The starting design is a nanobody directed at a transcriptional regulator from Planctomycetota, possibly a single domain of that protein.

Target sequence: MLPVVELVRTLRLQAMIRGYRFVTKIWVSVGRETGMPVDQYRHALSMELSGELFENCQIDCVEDDGAEIKLDRMEGILVLPKCSS

Starting nanobody: QVQLVETGGGLVQAGGSLRLSCAASGRLSSDTPRAWFRQAPGTEREFVALITSSGLTVYADSVKGRFVISRDNDKNMAYLQMNSLKSEDTAIYYCGAPSDNVFAVSDNPDDYAYWGQGTQVTVSS

Here is the predicted structure of the unmutated complex.
Amino acid sequence: MLPVVELVRTLRLQAMIRGYRFVTKIWVSVGRETGMPVDQYRHALSMELSGELFENCQIDCVEDDGAEIKLDRMEGILVLPKCSS
Amino acid sequence: QVQLVETGGGLVQAGGSLRLSCAASGRLSSDTPRAWFRQAPGTEREFVALITSSGLTVYADSVKGRFVISRDNDKNMAYLQMNSLKSEDTAIYYCGAPSDNVFAVSDNPDDYAYWGQGTQVTVSS
Repeated sequence: MLPVVELVRTLRLQAMIRGYRFVTKIWVSVGRETGMPVDQYRHALSMELSGELFENCQIDCVEDDGAEIKLDRMEGILVLPKCSS
Repeated sequence: QVQLVETGGGLVQAGGSLRLSCAASGRLSSDTPRAWFRQAPGTEREFVALITSSGLTVYADSVKGRFVISRDNDKNMAYLQMNSLKSEDTAIYYCGAPSDNVFAVSDNPDDYAYWGQGTQVTVSS
């Protein structure tokens, strides 16, 4: 699935640029005119979101009236202090 | 535009409790992460706690076990329950949120685009 692979590549690049340790949630809109069932796309995306970066990533995948698949938002956690006091 | 308003500050004796609220208005989505920072005079803003869009929480070591962050997405609210308060908790408490297009949550105040005006918490001995 080329659209899924391209989206995941974009997410990995954005996470690297922003310094995310974990991506915790993404919001994706799947246009009805694409012919892609939203649940099918969500499943394919979840299979491609592998590794520690996406281990606890929630996927909010919704249908809209458009003709494209869009990454609407992403959330990440940057490196935080360890509990070492 | 986006407005954050902190409420619930006040004077409290050591060992007491306070609950801070952070109301968001304008174009901030209810999913937006929130963080609490605090600042005493002559110091930099110090991270207190954060809550992500998915409800994950992170606390500074100094407040772990005493403070609880939570959110109510239907009301676009975030809360900070502060228990077992100490004099060193005295500060102005600020609620922060990232910009609409970037939900980067961290212990660094520079990663937050929107701030409230703050609410004073004073803990007396």

Numbering runs sequentially along each chain, without an antibody scheme. The nanobody's CDR3 lies along a target strand, where binder Phe103 and Val105 form backbone hydrogen bonds with target Met74, Gly76 and Leu78. CDR2 sits against the target's Trp27, Gln58, Glu75 and Ile77, while Asp31 of CDR1 reaches the target's Lys25 and Trp27.

All structures and all gains or losses in binding are computed, and none has been checked by measurement. Each variant is built on, and compared with, the best design so far, called the parent.

## Glycine at 53

Binder Ser53, in CDR2, rests against target Trp27 and hydrogen bonds to target Glu75. What happens when Ser53Gly removes its side chain?

The variant is predicted to bind more weakly, and it has no reliable pose. Glycine lacks a hydroxyl and loosens the backbone, either of which could unsettle the link to Glu75.

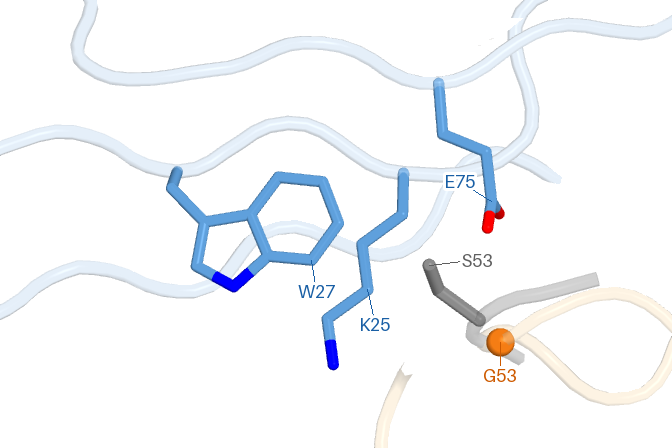
Ser53Gly beside target Lys25, Trp27 and Glu75, with the old side chain gray, the new one orange and target residues blue. In every panel, a dashed line is a polar contact in that particular model; the description keeps to bonds found in a majority of the models.

## Asparagine at 53

Can Ser53Asn, which offers an amide, take over serine's place against target Trp27 and Glu75?

Predicted binding is reduced, again without a trustworthy pose. Asparagine can donate hydrogen bonds, but its greater reach may be a poor fit here. The parent keeps serine.

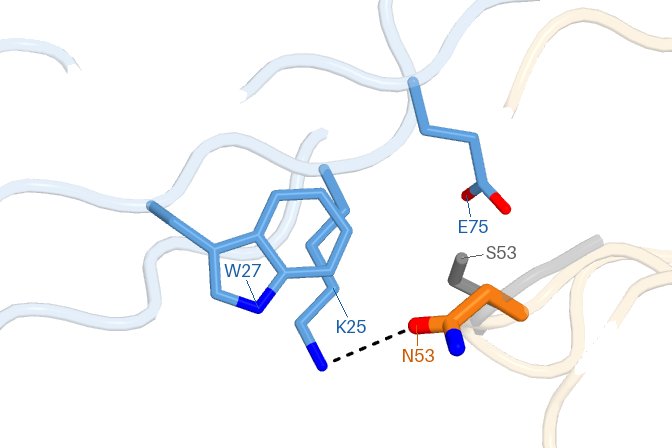
Ser53Asn with target Lys25, Trp27 and Glu75.

## Tyrosines at 102 and 103

In CDR3, Val102 touches target Arg18, while Phe103 lies against target Trp27, Arg73 and Glu75 and pairs with the strand's backbone. What do Val102Tyr and Phe103Tyr do together?

This variant outperforms the parent in silico by a wide margin, and both edits are carried forward. Tyr102 spreads across target Gln14, Arg18 and Met74. Tyr103 keeps the old contacts and adds a hydrogen bond to Arg73 and a backbone one to target Tyr20. Broader coverage and the added polar contacts probably help, though this comparison cannot divide the credit.

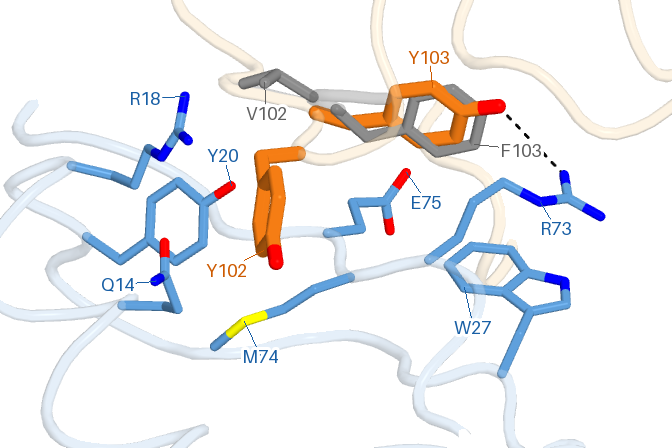
Val102Tyr and Phe103Tyr among target Gln14, Arg18, Tyr20, Trp27, Arg73, Met74 and Glu75.

## Alanine at 31, serine at 103

Binder Asp31 now hydrogen bonds to target Trp27 and forms a salt bridge with target Arg73, residues that Tyr103 also touches. How does the design respond to Asp31Ala with Tyr103Ser?

It is expected to be a much weaker binder, and it cannot be placed with confidence. Losing both a charge and a ring plausibly strips the support from this patch, but neither edit can be blamed separately.

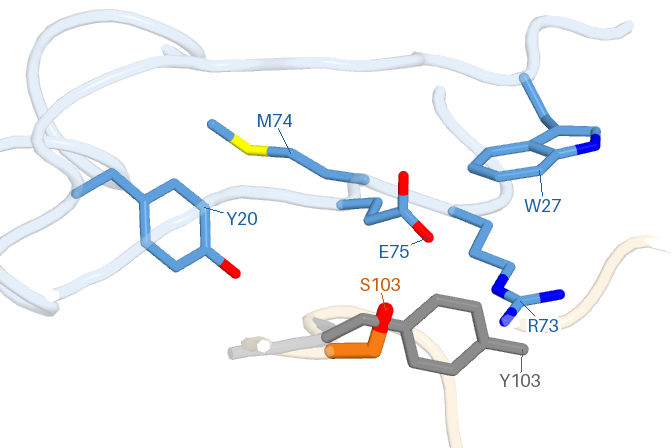
Tyr103Ser with target Tyr20, Trp27, Arg73, Met74 and Glu75.

## Aspartate at 53, threonine at 102

Binder Ser53 bonds to target Glu75, and Tyr102 covers target Gln14, Arg18 and Met74. What follows from combining Ser53Asp and Tyr102Thr?

Predicted binding falls sharply, leaving no dependable pose. Aspartate would put a negative charge beside Glu75, and threonine would cover far less surface than tyrosine. Either could contribute.

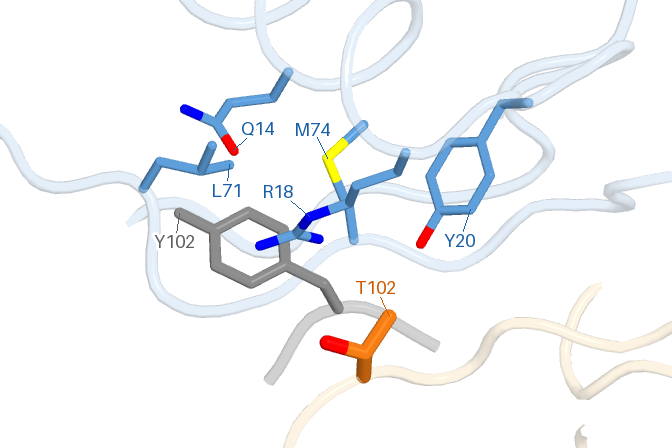
Tyr102Thr with target Gln14, Arg18, Tyr20, Leu71 and Met74.

## Serine at 107

Asp107, further along CDR3, only grazes target Val79. Does Asp107Ser make any difference?

The variant underperforms in silico. Ser107 makes no lasting contact with the target, while binder Thr52 gains one with target Ile77. These small shifts do not explain the loss; aspartate may help shape the loop.

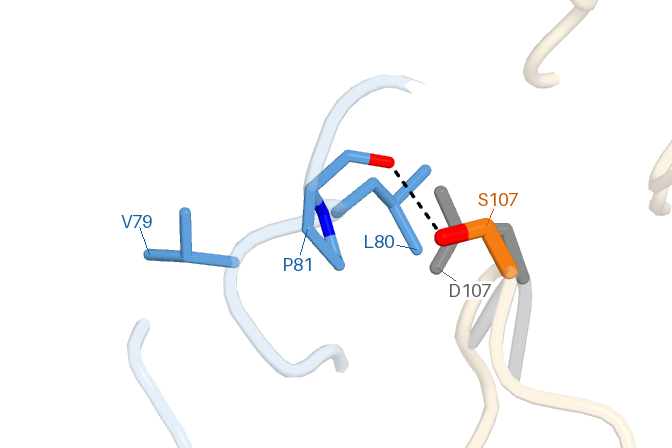
Asp107Ser near target Val79, Leu80 and Pro81.

## Aspartate at 53, glutamine at 101

Binder Asn101 leans on target Arg73 and shares a backbone hydrogen bond with target Met74. How does Asn101Gln fare alongside Ser53Asp, which replaces the serine next to target Trp27 and Glu75?

The pair is predicted to bind far more weakly, and its pose is uncertain. Both variants carrying Asp53 lose heavily, which fits repulsion from Glu75, but each has a second edit, so the case remains open.

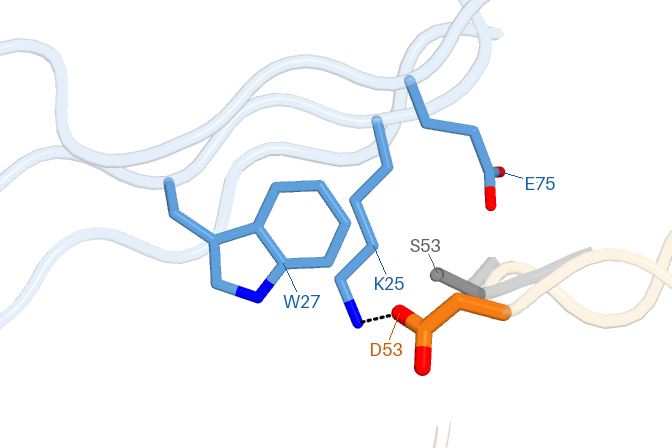
Ser53Asp with target Lys25, Trp27 and Glu75.

## Aspartate at 103

The ring of binder Tyr103 contacts target Trp27, Arg73 and Glu75. With a positive arginine so close, what does Tyr103Asp achieve?

Predicted binding is reduced. Asp103 retains backbone bonds to target Tyr20 and Gly76, but loses the ring's contacts and the bond to Met74. It forms no salt bridge with Arg73, and binder Asp31 loses its own. A short acid apparently cannot fill tyrosine's role.

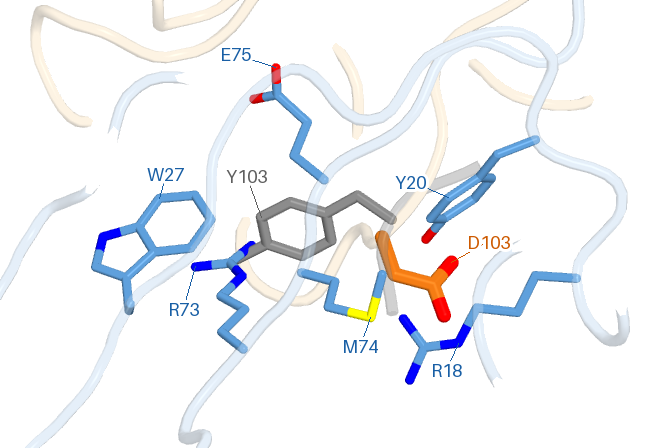
Tyr103Asp with target Arg18, Tyr20, Trp27, Arg73, Met74 and Glu75.

## Methionine at 56

Leu56, in CDR2, just brushes target Ile77. What comes of the longer, more flexible side chain of Leu56Met?

Predicted binding is essentially unchanged, so the parent keeps leucine. Met56 reaches target Thr24 and Ile77, but extra contact at this edge seems to be worth little.

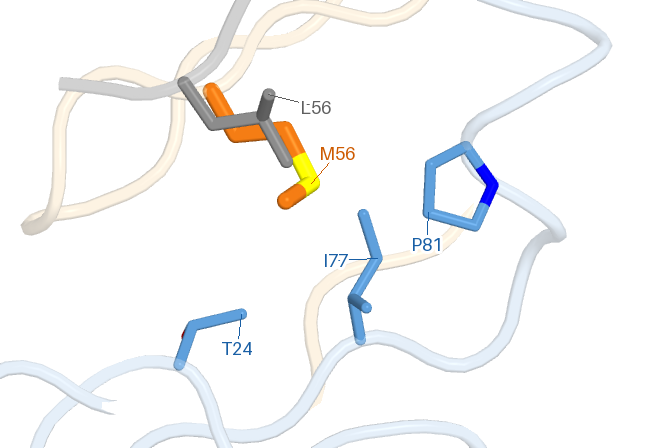
Leu56Met near target Thr24, Ile77 and Pro81.

## Phenylalanine at 56

And what if Leu56Phe puts a ring where leucine lightly touches target Ile77?

This variant is expected to be a weaker binder. Phe56 settles against Ile77, but binder Ser54 loses its contact with target Thr24. A rigid ring may shift CDR2 where a flexible chain can adapt.

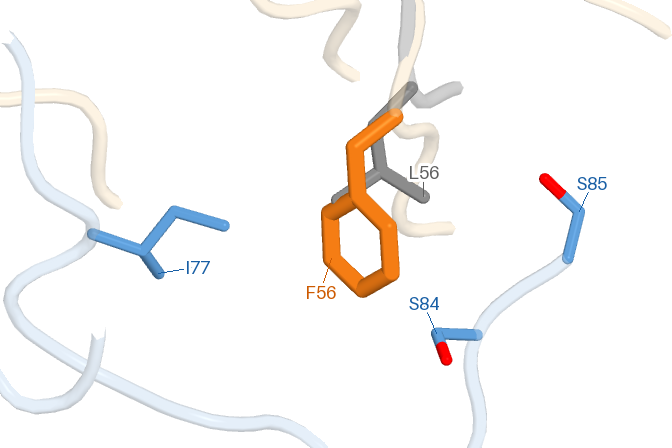
Leu56Phe near target Ile77, Ser84 and Ser85.

## Threonine at 54

Binder Ser54 sits against target Thr24 and Gln58. What does the added methyl group of Ser54Thr change?

The variant is predicted to bind more tightly and becomes the parent. Thr54 contacts target Lys25 and Gln58, and binder Ala104 now touches target Leu78. The branched side chain may fit this surface more snugly while keeping a hydroxyl.

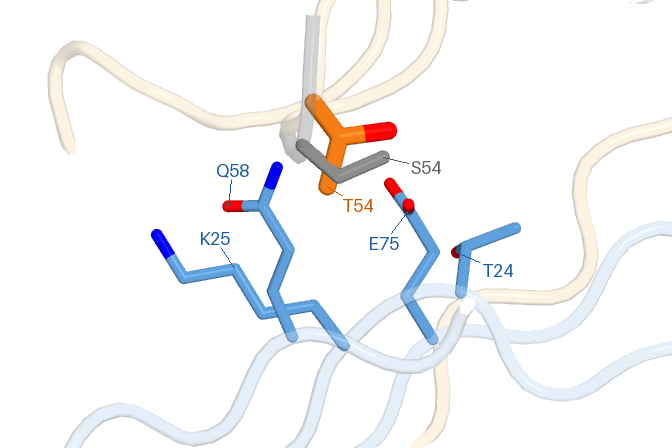
Ser54Thr with target Thr24, Lys25, Gln58 and Glu75.

## Proline at 29

Ser29, in CDR1, hydrogen bonds to target Arg73. How does Ser29Pro, which has no hydroxyl, compare?

Predicted binding is improved, and proline is carried forward. Pro29 rests against Arg73 in place of the hydrogen bond. Its ring may stiffen CDR1, and an exposed hydrogen bond that competes with water may be cheap to give up.

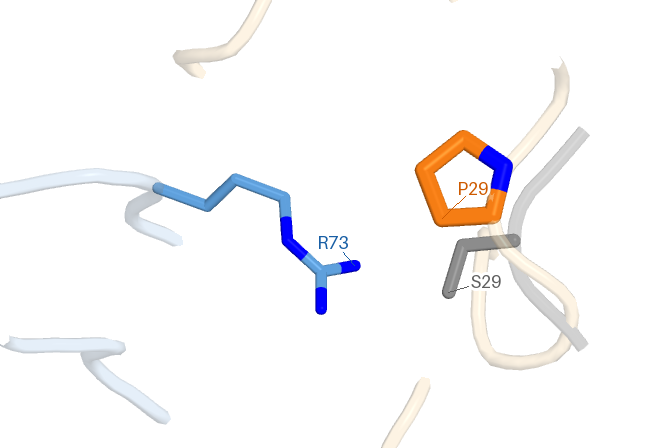
Ser29Pro beside target Arg73.

## Isoleucine at 105

Binder Val105 touches target Glu75, and its backbone pairs with target Gly76 and Leu78. What is the effect of one more carbon, through Val105Ile?

The variant underperforms in silico. Ile105 keeps the backbone bonds and adds contact with target Gly76 and Ile77, while binder Phe47 reaches target Pro81. The contacts offer no clear explanation, although extra bulk could strain the strand pairing.

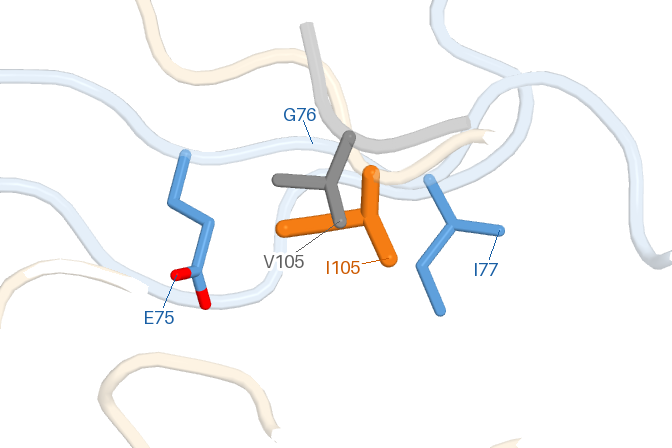
Val105Ile with target Glu75, Gly76 and Ile77.

## Serine at 54

Binder Thr54 lies against target Lys25 and Gln58. With Pro29 in place, what does the reversal Thr54Ser do?

It is predicted to bind more weakly. Ser54 returns to target Thr24 and makes backbone hydrogen bonds with Gln58 and target Glu75, but gives up Lys25. Threonine is thus favored in both backgrounds, probably for the fit of its methyl group.

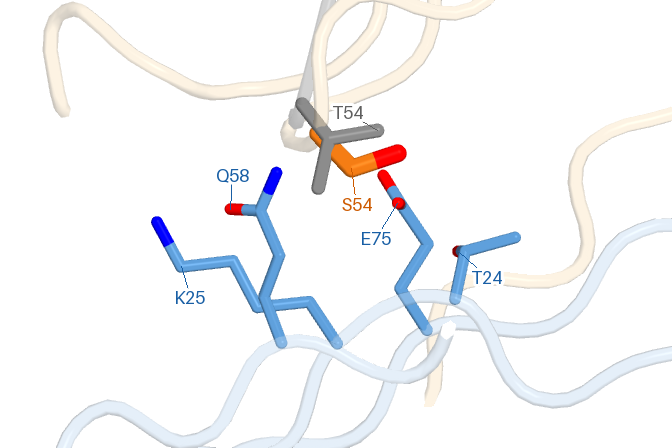
Thr54Ser with target Thr24, Lys25, Gln58 and Glu75.

## Serine at 104, isoleucine at 105

Binder Ala104 touches target Leu78, and Val105 lies by target Glu75 while bonding to the strand. How do Ala104Ser and Val105Ile behave together?

The result is expected to be a weaker binder. Ser104 hydrogen bonds to target Tyr20, and Ile105 keeps the backbone pairing. In CDR1, however, Pro29 loses target Arg73, and Asp31 loses its bonds to Trp27 and Arg73. Isoleucine is already unfavorable alone, so serine's own effect is unclear.

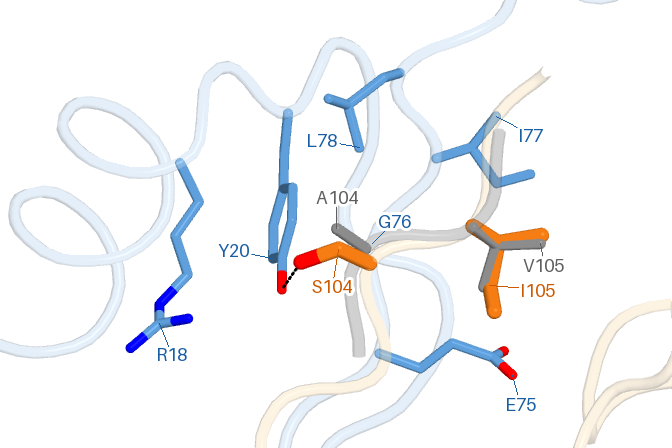
Ala104Ser and Val105Ile with target Arg18, Tyr20, Glu75, Gly76, Ile77 and Leu78.

## Valine at 106

Binder Ser106 rests on target Leu78. How does Ser106Val, a greasier partner for leucine, turn out?

Predicted binding is greatly reduced, and no convincing pose emerges. Valine's branching may crowd the site or disturb the turn of CDR3, though without a structure this is conjecture.

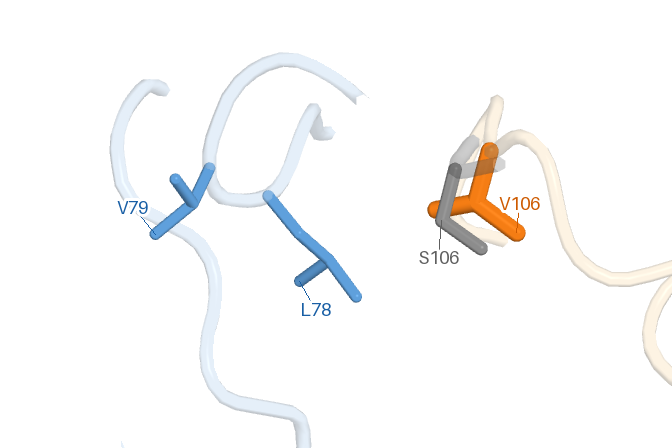
Ser106Val near target Leu78 and Val79.

## Glycine at 52, phenylalanine at 103

Binder Thr52 only skims target Glu75 and Ile77, whereas Tyr103 lies against target Trp27, Arg73 and Glu75 and hydrogen bonds to Arg73. What do Thr52Gly and Tyr103Phe bring?

The pair underperforms in silico. Gly52 scarcely meets Glu75, and Phe103 keeps the ring contacts without the bond to Arg73. Binder Val105 and Ser106 lose their hold on target Leu78, and binder Asp31 nears the like-charged target Asp60. Either edit could drive these shifts.

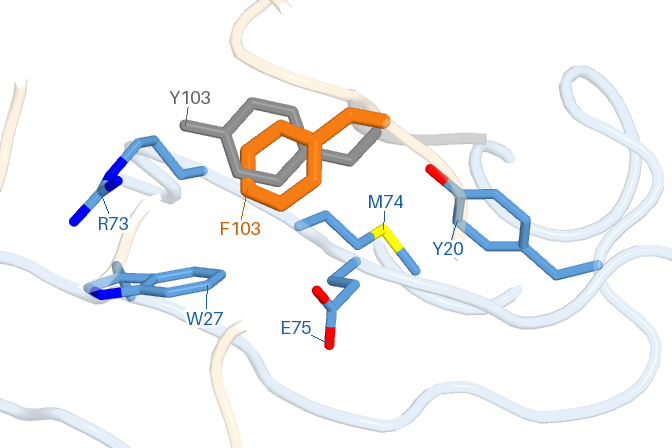
Tyr103Phe with target Tyr20, Trp27, Arg73, Met74 and Glu75.

## Phenylalanine at 103

What happens with Tyr103Phe alone, which removes just the hydroxyl from the ring lying against target Trp27, Arg73 and Glu75?

The variant is predicted to bind far more weakly. Phe103 keeps its backbone bonds and still meets Trp27 and Glu75, but loses Arg73 entirely, and binder Asp100 loses its salt bridge with target Arg18. The hydroxyl probably helps position CDR3. The contacts do not explain why the loss is milder alongside Gly52, or with aspartate here in an earlier parent.

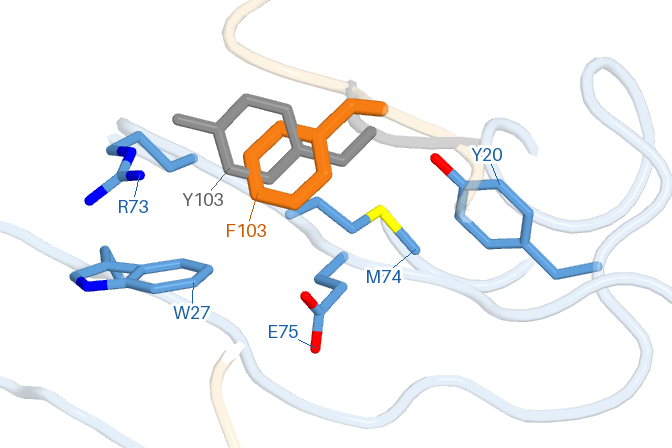
Tyr103Phe as a single edit, with target Tyr20, Trp27, Arg73, Met74 and Glu75.

## What this target wants

The best design carries Ser29Pro, Ser54Thr, Val102Tyr and Phe103Tyr. It is predicted to bind much more tightly than the start, with a confidently modelled interface.

Final nanobody: QVQLVETGGGLVQAGGSLRLSCAASGRLPSDTPRAWFRQAPGTEREFVALITSTGLTVYADSVKGRFVISRDNDKNMAYLQMNSLKSEDTAIYYCGAPSDNYYAVSDNPDDYAYWGQGTQVTVSS

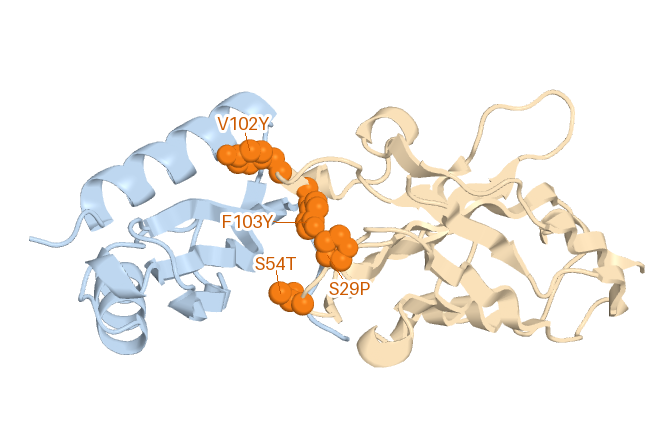
The whole final complex, with the target pale blue, the binder pale orange and side chains that differ from the start as orange spheres.

The predictions favor a CDR3 whose backbone, at positions 101, 103 and 105, pairs with target Met74, Gly76 and Leu78. Position 103 wants tyrosine, with its ring against target Trp27 and Glu75 and its hydroxyl available to Arg73. Binder Tyr102 covers target Gln14, Arg18 and Met74, and binder Asp31 and Asp100 form salt bridges with Arg73 and Arg18, although none of these is edited alone.

Around that core, the predictions favor proline at 29 against target Arg73, a small hydroxyl-bearing serine at 53 for Glu75, and threonine at 54 against Lys25 and Gln58. Position 56 accepts leucine or methionine, and Val105, Ser106 and Asp107 are best left in place.

They disfavor losing the hydroxyl at 103, replacing Ser53, putting a ring at 56 and adding hydrophobic bulk at 105 or 106. On this target, an extra contact does not by itself improve predicted binding.